# Fitting a helical minibinder to a Lentzea protein

The surface this binder covers is a patch of β-strands with an adjoining loop, on a pyridoxamine 5'-phosphate oxidase family protein from Lentzea. The patch mixes nonpolar side chains with polar and charged ones. The binder is a three-helix minibinder of 67 residues.

Target sequence: MPLTREECLGLLRSVRVGRIIFTQHALPAVRPVPYRVDDGALIVRLPDDVPVYAAHDTVVAFEADDVSQDVACSWTVTVVGHAVEHPDPDQPGRWLLIPVEMVSGRRILEPCTYSE

Starting design: SEDEEIDRAFDEVLEEAKKDPRLRRYIRLAAIIVRIPFEEDPDDPERRKNFEIHRRFYARFQREVAQ

In silico complex, binder last:
């Protein structure tokens, strides 16, 4: 069940933790990250143990999902974009801005509407 | 050798990917995220190296894991 860009962005706003996917030696590396959505971009907090060169000025993927007890509401959204360091972080830590350049998402069954 | 260490890392990731559908999805995402920089600047040796290493890995993934 493919979703539109706006549906994907709406779902991304409904959870607070996702996963950043980048590469090390051409193999996937994955880290859970807290994030928020801001005007068509993701603002994610980079874990302290991720090397800067692995995530800045490079292409990364991001994934969030909500595996609901009701399978009809379960969804997955994937984002790909050119990540850059967040220019003016308001909070401690390192933050990345990932423009939502490519986004796709799906629900397991029919579009779910019961959480308003 | 370092190339043989990379191949052993491939073996370990491929065995795990047989058991883990989420890892199989991340392997496919890795193909996208190494291809884009290579296509933007194919003359960059680092981007080419990453792309070529991942292509070798992905060929094994398709043969041994993906259906």
């Amino acid at each position: 069940m493919p979703l539109t860009r706006e549906e994907c962005l709406g779902l991304l706003r409904s959870v607070r933790v996702g996963r950043i996917i980048f590469t090390q030696h051409a193999l996937p590396a994955v880290r859970p990250v807290p994030y928020r959505v801001d005007d068509g971009a993701l603002i994610v907090r980079l874990p302290d143990d991720v090397p800067v060169y692995a995530a800045h000025d490079t292409v990364v993927a991001f994934e969030a999902d909500d595996v609901s007890q009701d399978v009809a509401c379960s969804w997955t959204v994937t984002v790909v974009g050119h990540a850059v360091e967040h220019p003016d972080p308001d909070q401690p830590g390192r933050w990345l801005l990932i423009p939502v350049e490519m986004v796709s998402g799906r629900r397991i069954l029919e579009p779910c509407t019961y959480s308003e | 050798s370092e190339d043989e260490e990379i191949d052993r890392a491939f073996d370990e990731v491929l065995e795990e990917a047989k058991k883990d559908p989420r890892l199989r999805r991340y392997i496919r995402l890795a193909a996208i995220i190494v291809r884009i920089p290579f296509e933007e600047d194919p003359d960059d040796p680092e981007r080419r190296k990453n792309f070529e290493i991942h292509r070798r890995f992905y060929a094994r993934f398709q043969r041994e894991v993906a259906q």

Initially, binder helix 2 lies across target strand residues including I21, T23, V59 and E63, while helices 1 and 3 meet the target around A26 and L27. Each mutant is made from the working design, the best so far, and compared with it. All structures and outcomes here are computed predictions, not laboratory measurements.

## 1. L29→G and E40→M

Under L29→G and E40→M, predicted binding is far worse. Binder L29 normally rests against target I21 and T78, and binder E40 hydrogen-bonds to target H82. The mutant cannot be placed reliably on the target. Glycine removes a side chain and tends to loosen helices, while methionine is a poor hydrogen-bond partner, so either substitution could be responsible.

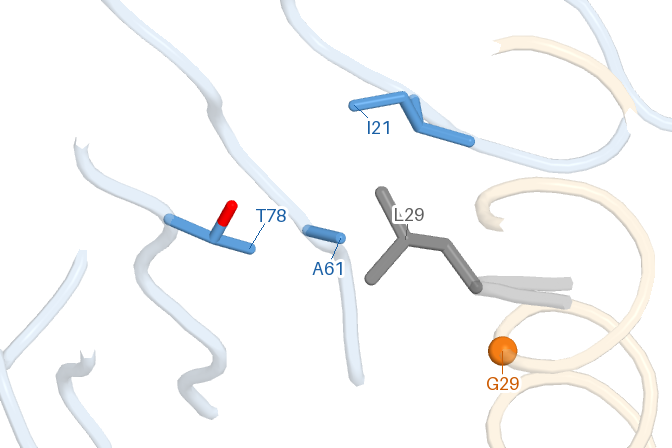
L29→G beside target I21, A61 and T78, with the old side chain in gray, the new one in orange and target residues in blue. These views use one predicted model apiece and draw its polar contacts as dashes; the text counts only contacts that most of the models share.

## 2. L29→Q and I36→Y

It would seem that L29→Q with I36→Y leaves predicted affinity much lower. No dependable bound arrangement emerges. Glutamine brings a polar amide to the spot where leucine meets target I21 and T78, and tyrosine may be too bulky where binder I36 touches target V59.

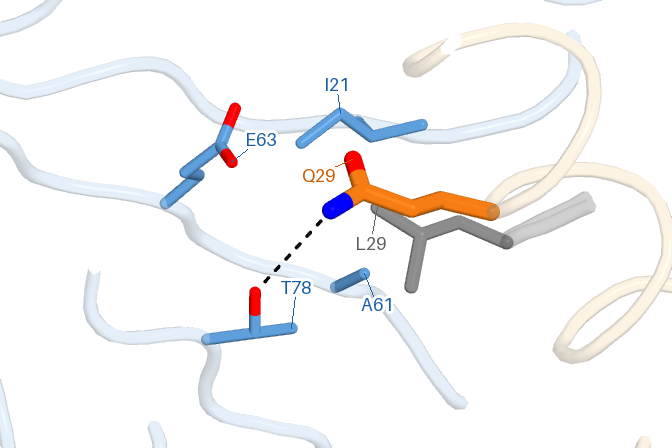
L29→Q with target I21, A61, E63 and T78.

## 3. Y26→E and I53→R

Following Y26→E and I53→R, the target is expected to be bound far more weakly than by the working design. Binder Y26 hydrogen-bonds to target R19 and E63 and lays its ring against I21 and V30, while binder I53 touches target A26. The mutant's position is uncertain, but glutamate plausibly sacrifices the ring packing and repels target E63, and arginine adds charge at a nonpolar contact.

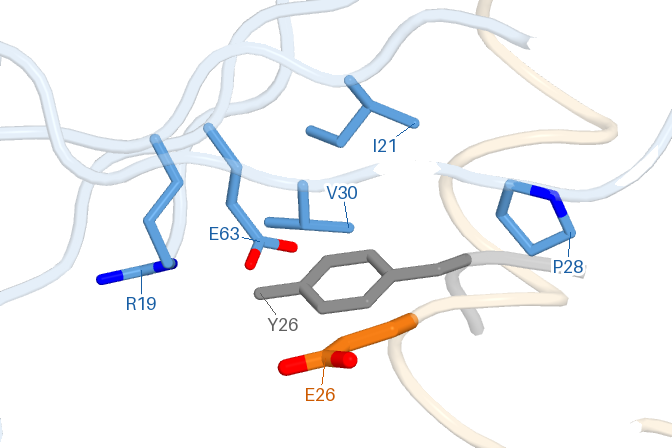
Y26→E, overlaid on the earlier design's pose, with target R19, I21, P28, V30 and E63.

## 4. R25→F and L29→G

With R25→F and L29→G, modelled binding is far worse. Phenylalanine cannot keep the salt bridge from binder R25 to target E63, and glycine again gives up the packing on target I21 and T78. No trustworthy complex is found. The repeated losses suggest that binder L29 matters, although it has not been changed alone.

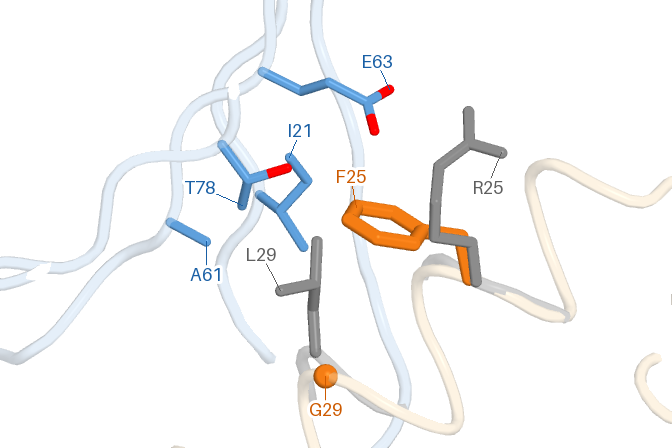
R25→F and L29→G with target I21, A61, E63 and T78.

## 5. V13→L and V34→L

It would seem that V13→L with V34→L leaves predicted affinity higher. On binder helix 1, V13 only grazes target L27, whereas leucine packs against both L27 and P28. On helix 2, L34 keeps valine's contact with target T23 and adds A26. The longer side chains probably fill gaps around the loop, though their contributions cannot be separated. Both enter the working design.

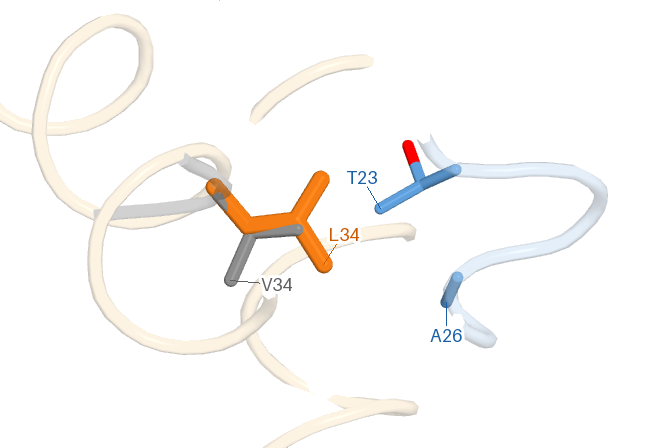
V34→L with target T23 and A26.

## 6. F10→L

Following F10→L, the target is predicted to be bound much less well than by the working design. This helix 1 position still contacts target L27, but other contacts go: binder L13 leaves target L27, binder I33 leaves target T23, and binder E40 loses its hydrogen bond to target H82. The smaller side chain may let this particular design settle differently. F10 stays.

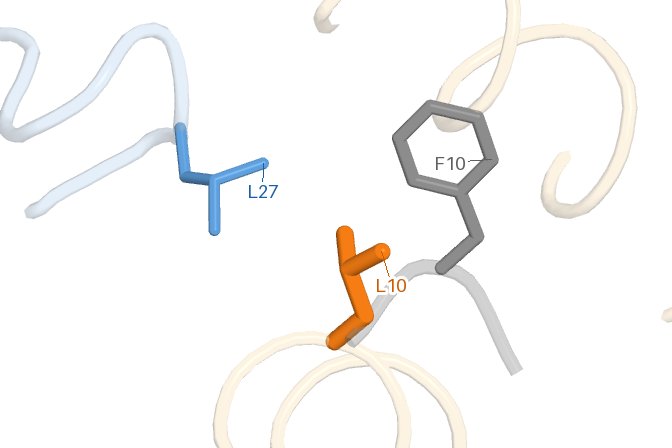
F10→L with target L27.

## 7. P37→K and R55→Q

Under P37→K and R55→Q, predicted binding is better. Lysine touches target V59 as proline does, and binder position 55, on helix 3, has no lasting target contact either way. Binder E40 gains packing against target H82, and binder N50 against target H25 and A26. Meanwhile binder L13 and F57 lose target L27, and binder I33 loses target F22.

Proline lacks the backbone NH that helices use for hydrogen bonding, so replacing it may help helix 2 sit better, although neither substitution is tested alone. Both are carried forward.

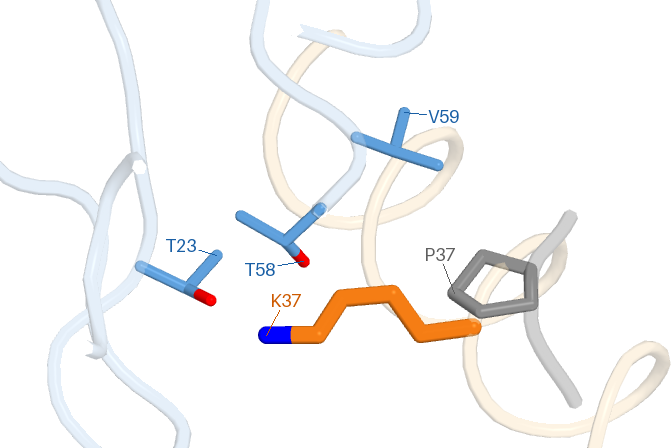
P37→K with target T23, T58 and V59.

## 8. L34→Y

L34→Y appears to leave computed affinity lower. Tyrosine retains leucine's contacts with target T23 and A26, adds H25, and hydrogen-bonds to the target backbone at H25, A26 and L27. Binder K37, however, comes away from target V59. The contacts do not readily explain the decline, a reminder that extra hydrogen bonds need not improve a design. L34 is kept.

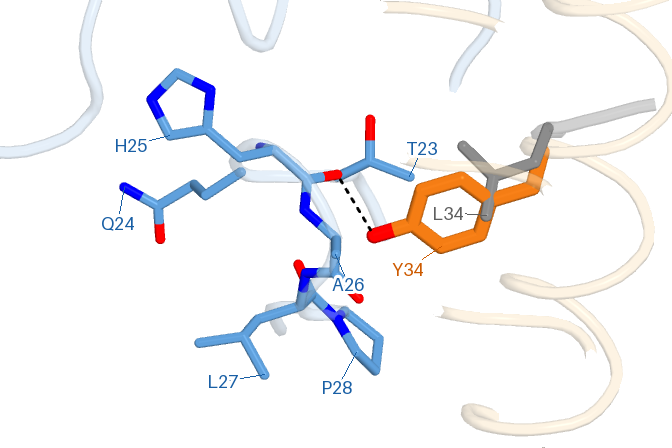
L34→Y with target T23, Q24, H25, A26, L27 and P28.

## 9. I33→L

Following I33→L, the target is expected to be bound about as well as by the working design. In the middle of binder helix 2, isoleucine contacts target T23, V59 and V60, and leucine adds F22 and A61. This patch seems to accept either shape of a similarly sized nonpolar side chain. The working design retains I33.

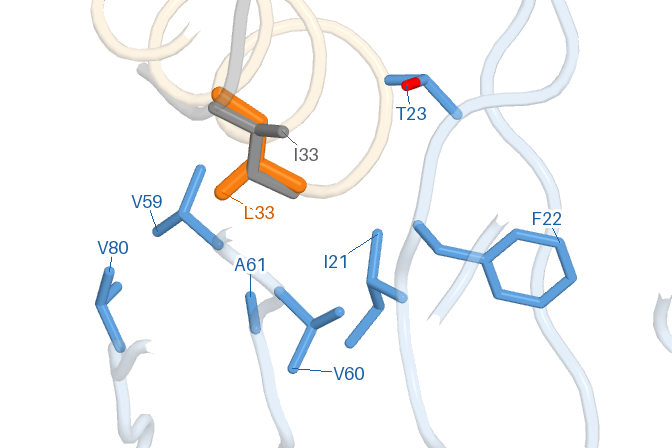
I33→L with target I21, F22, T23, V59, V60, A61 and V80.

## 10. R25→Y and A30→R

Under R25→Y and A30→R, modelled binding is far worse. The mutant has no convincing placement. Tyrosine removes a positive charge near target R106, but also forfeits the salt bridge to target E63. Binder A30 sits against target P28, where a long, charged arginine probably has too little room.

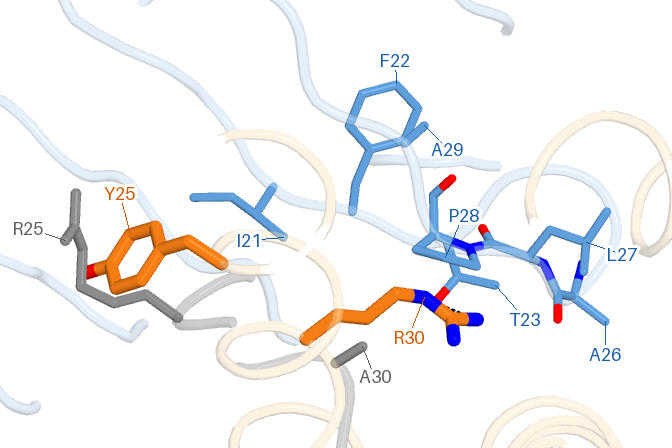
A30→R and R25→Y with target I21, F22, T23, A26, L27, P28 and A29.

## 11. K37→R and E40→T

It would seem that K37→R with E40→T leaves predicted affinity lower. Arginine trades lysine's packing on target V59 for hydrogen bonds to target T23, T58 and the V59 backbone. The shorter threonine loses both glutamate's hydrogen bond and its packing with target H82. That loss may outweigh the new bonds, which must compete with water.

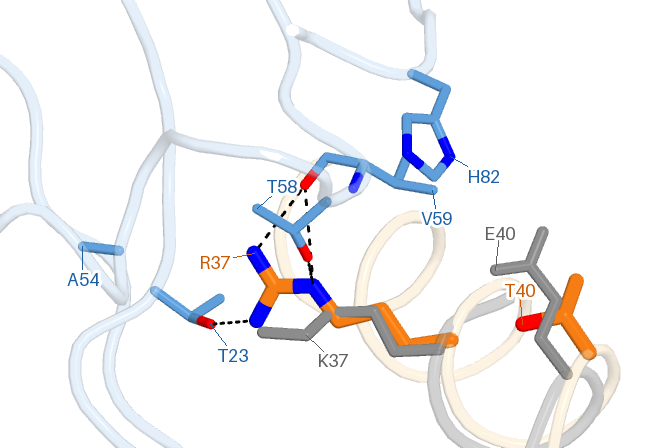
K37→R and E40→T with target T23, A54, T58, V59 and H82.

## 12. A30→Y and E40→I

Following A30→Y and E40→I, the predicted hold on the target is far weaker than the working design's. Where alanine touches only target P28, tyrosine also reaches I21, F22, T23 and L27. Yet binder L29 loses target I21 and A61, and binder I33 loses target T23, as though the ring props the helix away. Isoleucine at position 40 gives up target H82 and only brushes V59, which may add to the cost.

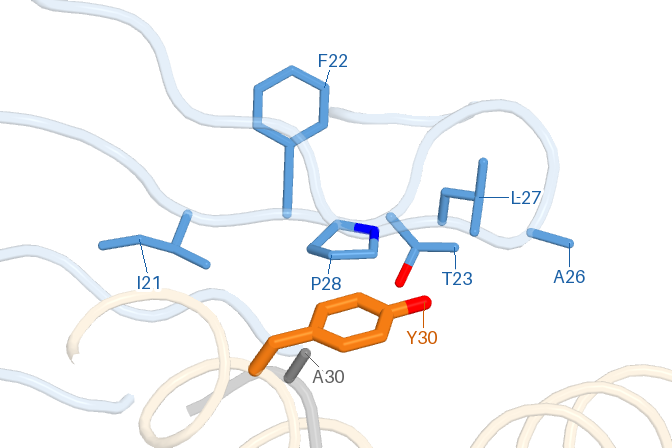
A30→Y with target I21, F22, T23, A26, L27 and P28.

## 13. R22→M and A30→Y

With R22→M and A30→Y, computed binding is much worse. Methionine removes binder R22's salt bridge to target D65, along with its possible repulsion from target R19. How the mutant would sit is unresolved. Crowding near target P28 is a reasonable suspect, since each enlargement of binder A30 has fared badly, though always alongside another substitution.

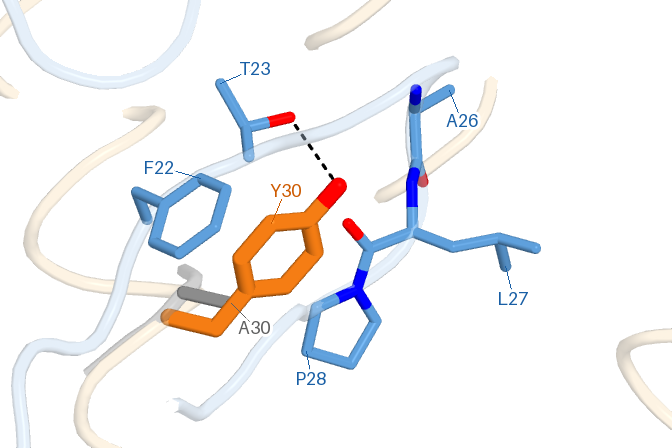
A30→Y with target F22, T23, A26, L27 and P28.

## 14. L34→S and N50→H

L34→S with N50→H seems to leave modelled affinity lower. Small, polar serine keeps none of leucine's packing against target T23 and A26. On binder helix 3, histidine retains asparagine's contact with target A26 but not H25. Some contacts form elsewhere, but binder L13 loses target P28 and binder I33 loses target T23. Thinner packing around the loop is a plausible cause.

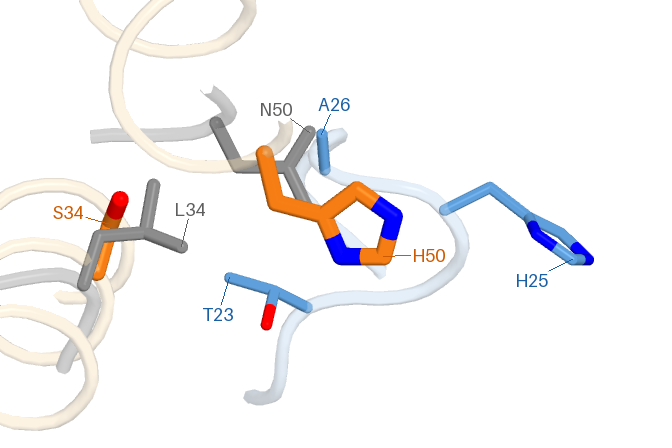
N50→H and L34→S with target T23, H25 and A26.

## 15. F10→N and Y26→F

Following F10→N and Y26→F, the target is expected to be bound far less well than by the working design. Asparagine scarcely reaches target L27, which binder F10 packs against. Binder F26 still lies on target I21 and V30, but without the hydroxyl it makes no hydrogen bonds to R19 and E63, and its packing on E63 goes too. Either substitution, or both, could explain the drop.

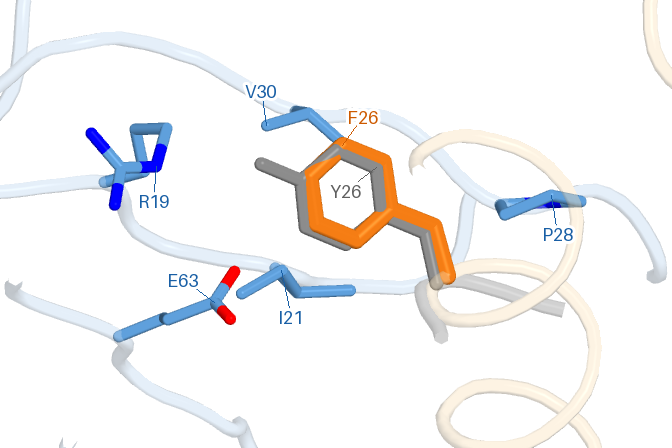
Y26→F with target R19, I21, P28, V30 and E63.

## 16. L34→T and N50→L

Under L34→T and N50→L, predicted binding is worse. Binder L50 preserves asparagine's contacts with target H25 and A26, whereas binder T34 loses target A26 and only skims T23. Despite some new packing elsewhere, the shortened side chain at position 34 looks the likelier cause, though it is not isolated here.

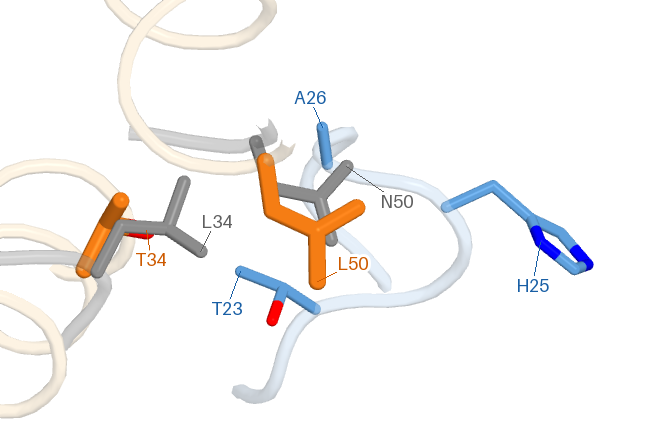
N50→L and L34→T with target T23, H25 and A26.

## 17. F10→L

It would seem that F10→L, now made alongside binder K37 and Q55, leaves predicted affinity higher. Leucine keeps the contact with target L27, which binder A9 now also touches. Binder R25 is no longer near the like-charged target R106, and binder N50 loses target A26.

Unlike in mutant 6, binder I33 stays on target T23 and binder E40 stays bonded to target H82. The two mutants differ only at positions 37 and 55, so perhaps a proline-free helix 2 accommodates the change better. L10 joins the working design.

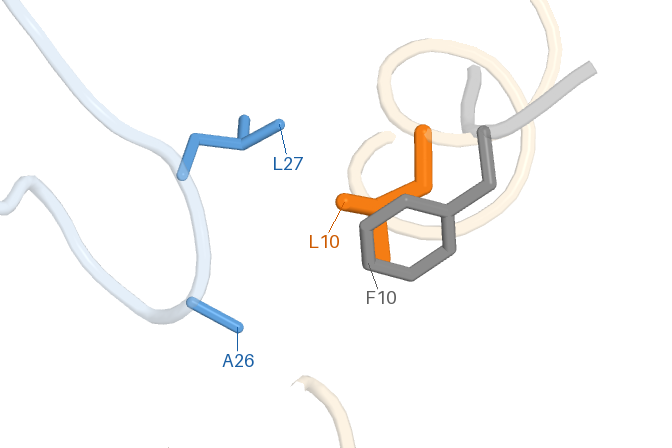
F10→L with target A26 and L27.

## The resulting design

Mutant 17 is the best design overall. It carries F10→L, V13→L, V34→L, P37→K and R55→Q, and is predicted to bind far better than the starting design, with a confidently modelled interface.

Final sequence: SEDEEIDRALDELLEEAKKDPRLRRYIRLAAIILRIKFEEDPDDPERRKNFEIHQRFYARFQREVAQ

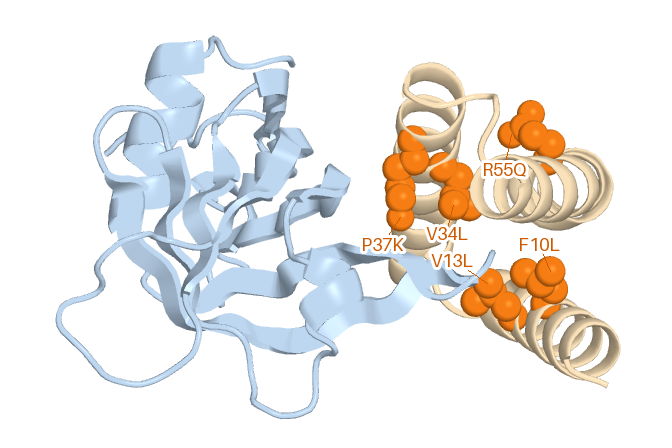
The whole final complex, with the target in pale blue, the binder in pale orange and side chains that differ from the start as orange spheres.

## What this target wants from a binder

The predictions favor a helix 2 that presents medium-sized nonpolar side chains to the strands. Binder L29 covers target I21, A61 and T78, isoleucine or leucine at binder position 33 covers target T23, V59 and V60, and binder I36 and K37 rest on target V59. A small residue appears to suit binder position 30, against target P28. At binder position 34, designs with leucine fare better than those with tyrosine, valine, threonine or serine.

The favored designs also keep polar partners around this core: binder Y26 with target R19 and E63, binder R25 with target E63, binder E40 with target H82, and binder H54 with the backbone of target A26. Binder L10 and L13 supply nonpolar cover for target L27 and P28, while binder I6, N50 and I53 meet the loop.

The predictions argue against glycine or glutamine at binder position 29, bulk at 30, and giving up the polar contacts at 25, 26 and 40, though this evidence comes from paired substitutions. They favor leucine at position 10 only with K37 and Q55 present, so a substitution is best judged within the design that carries it.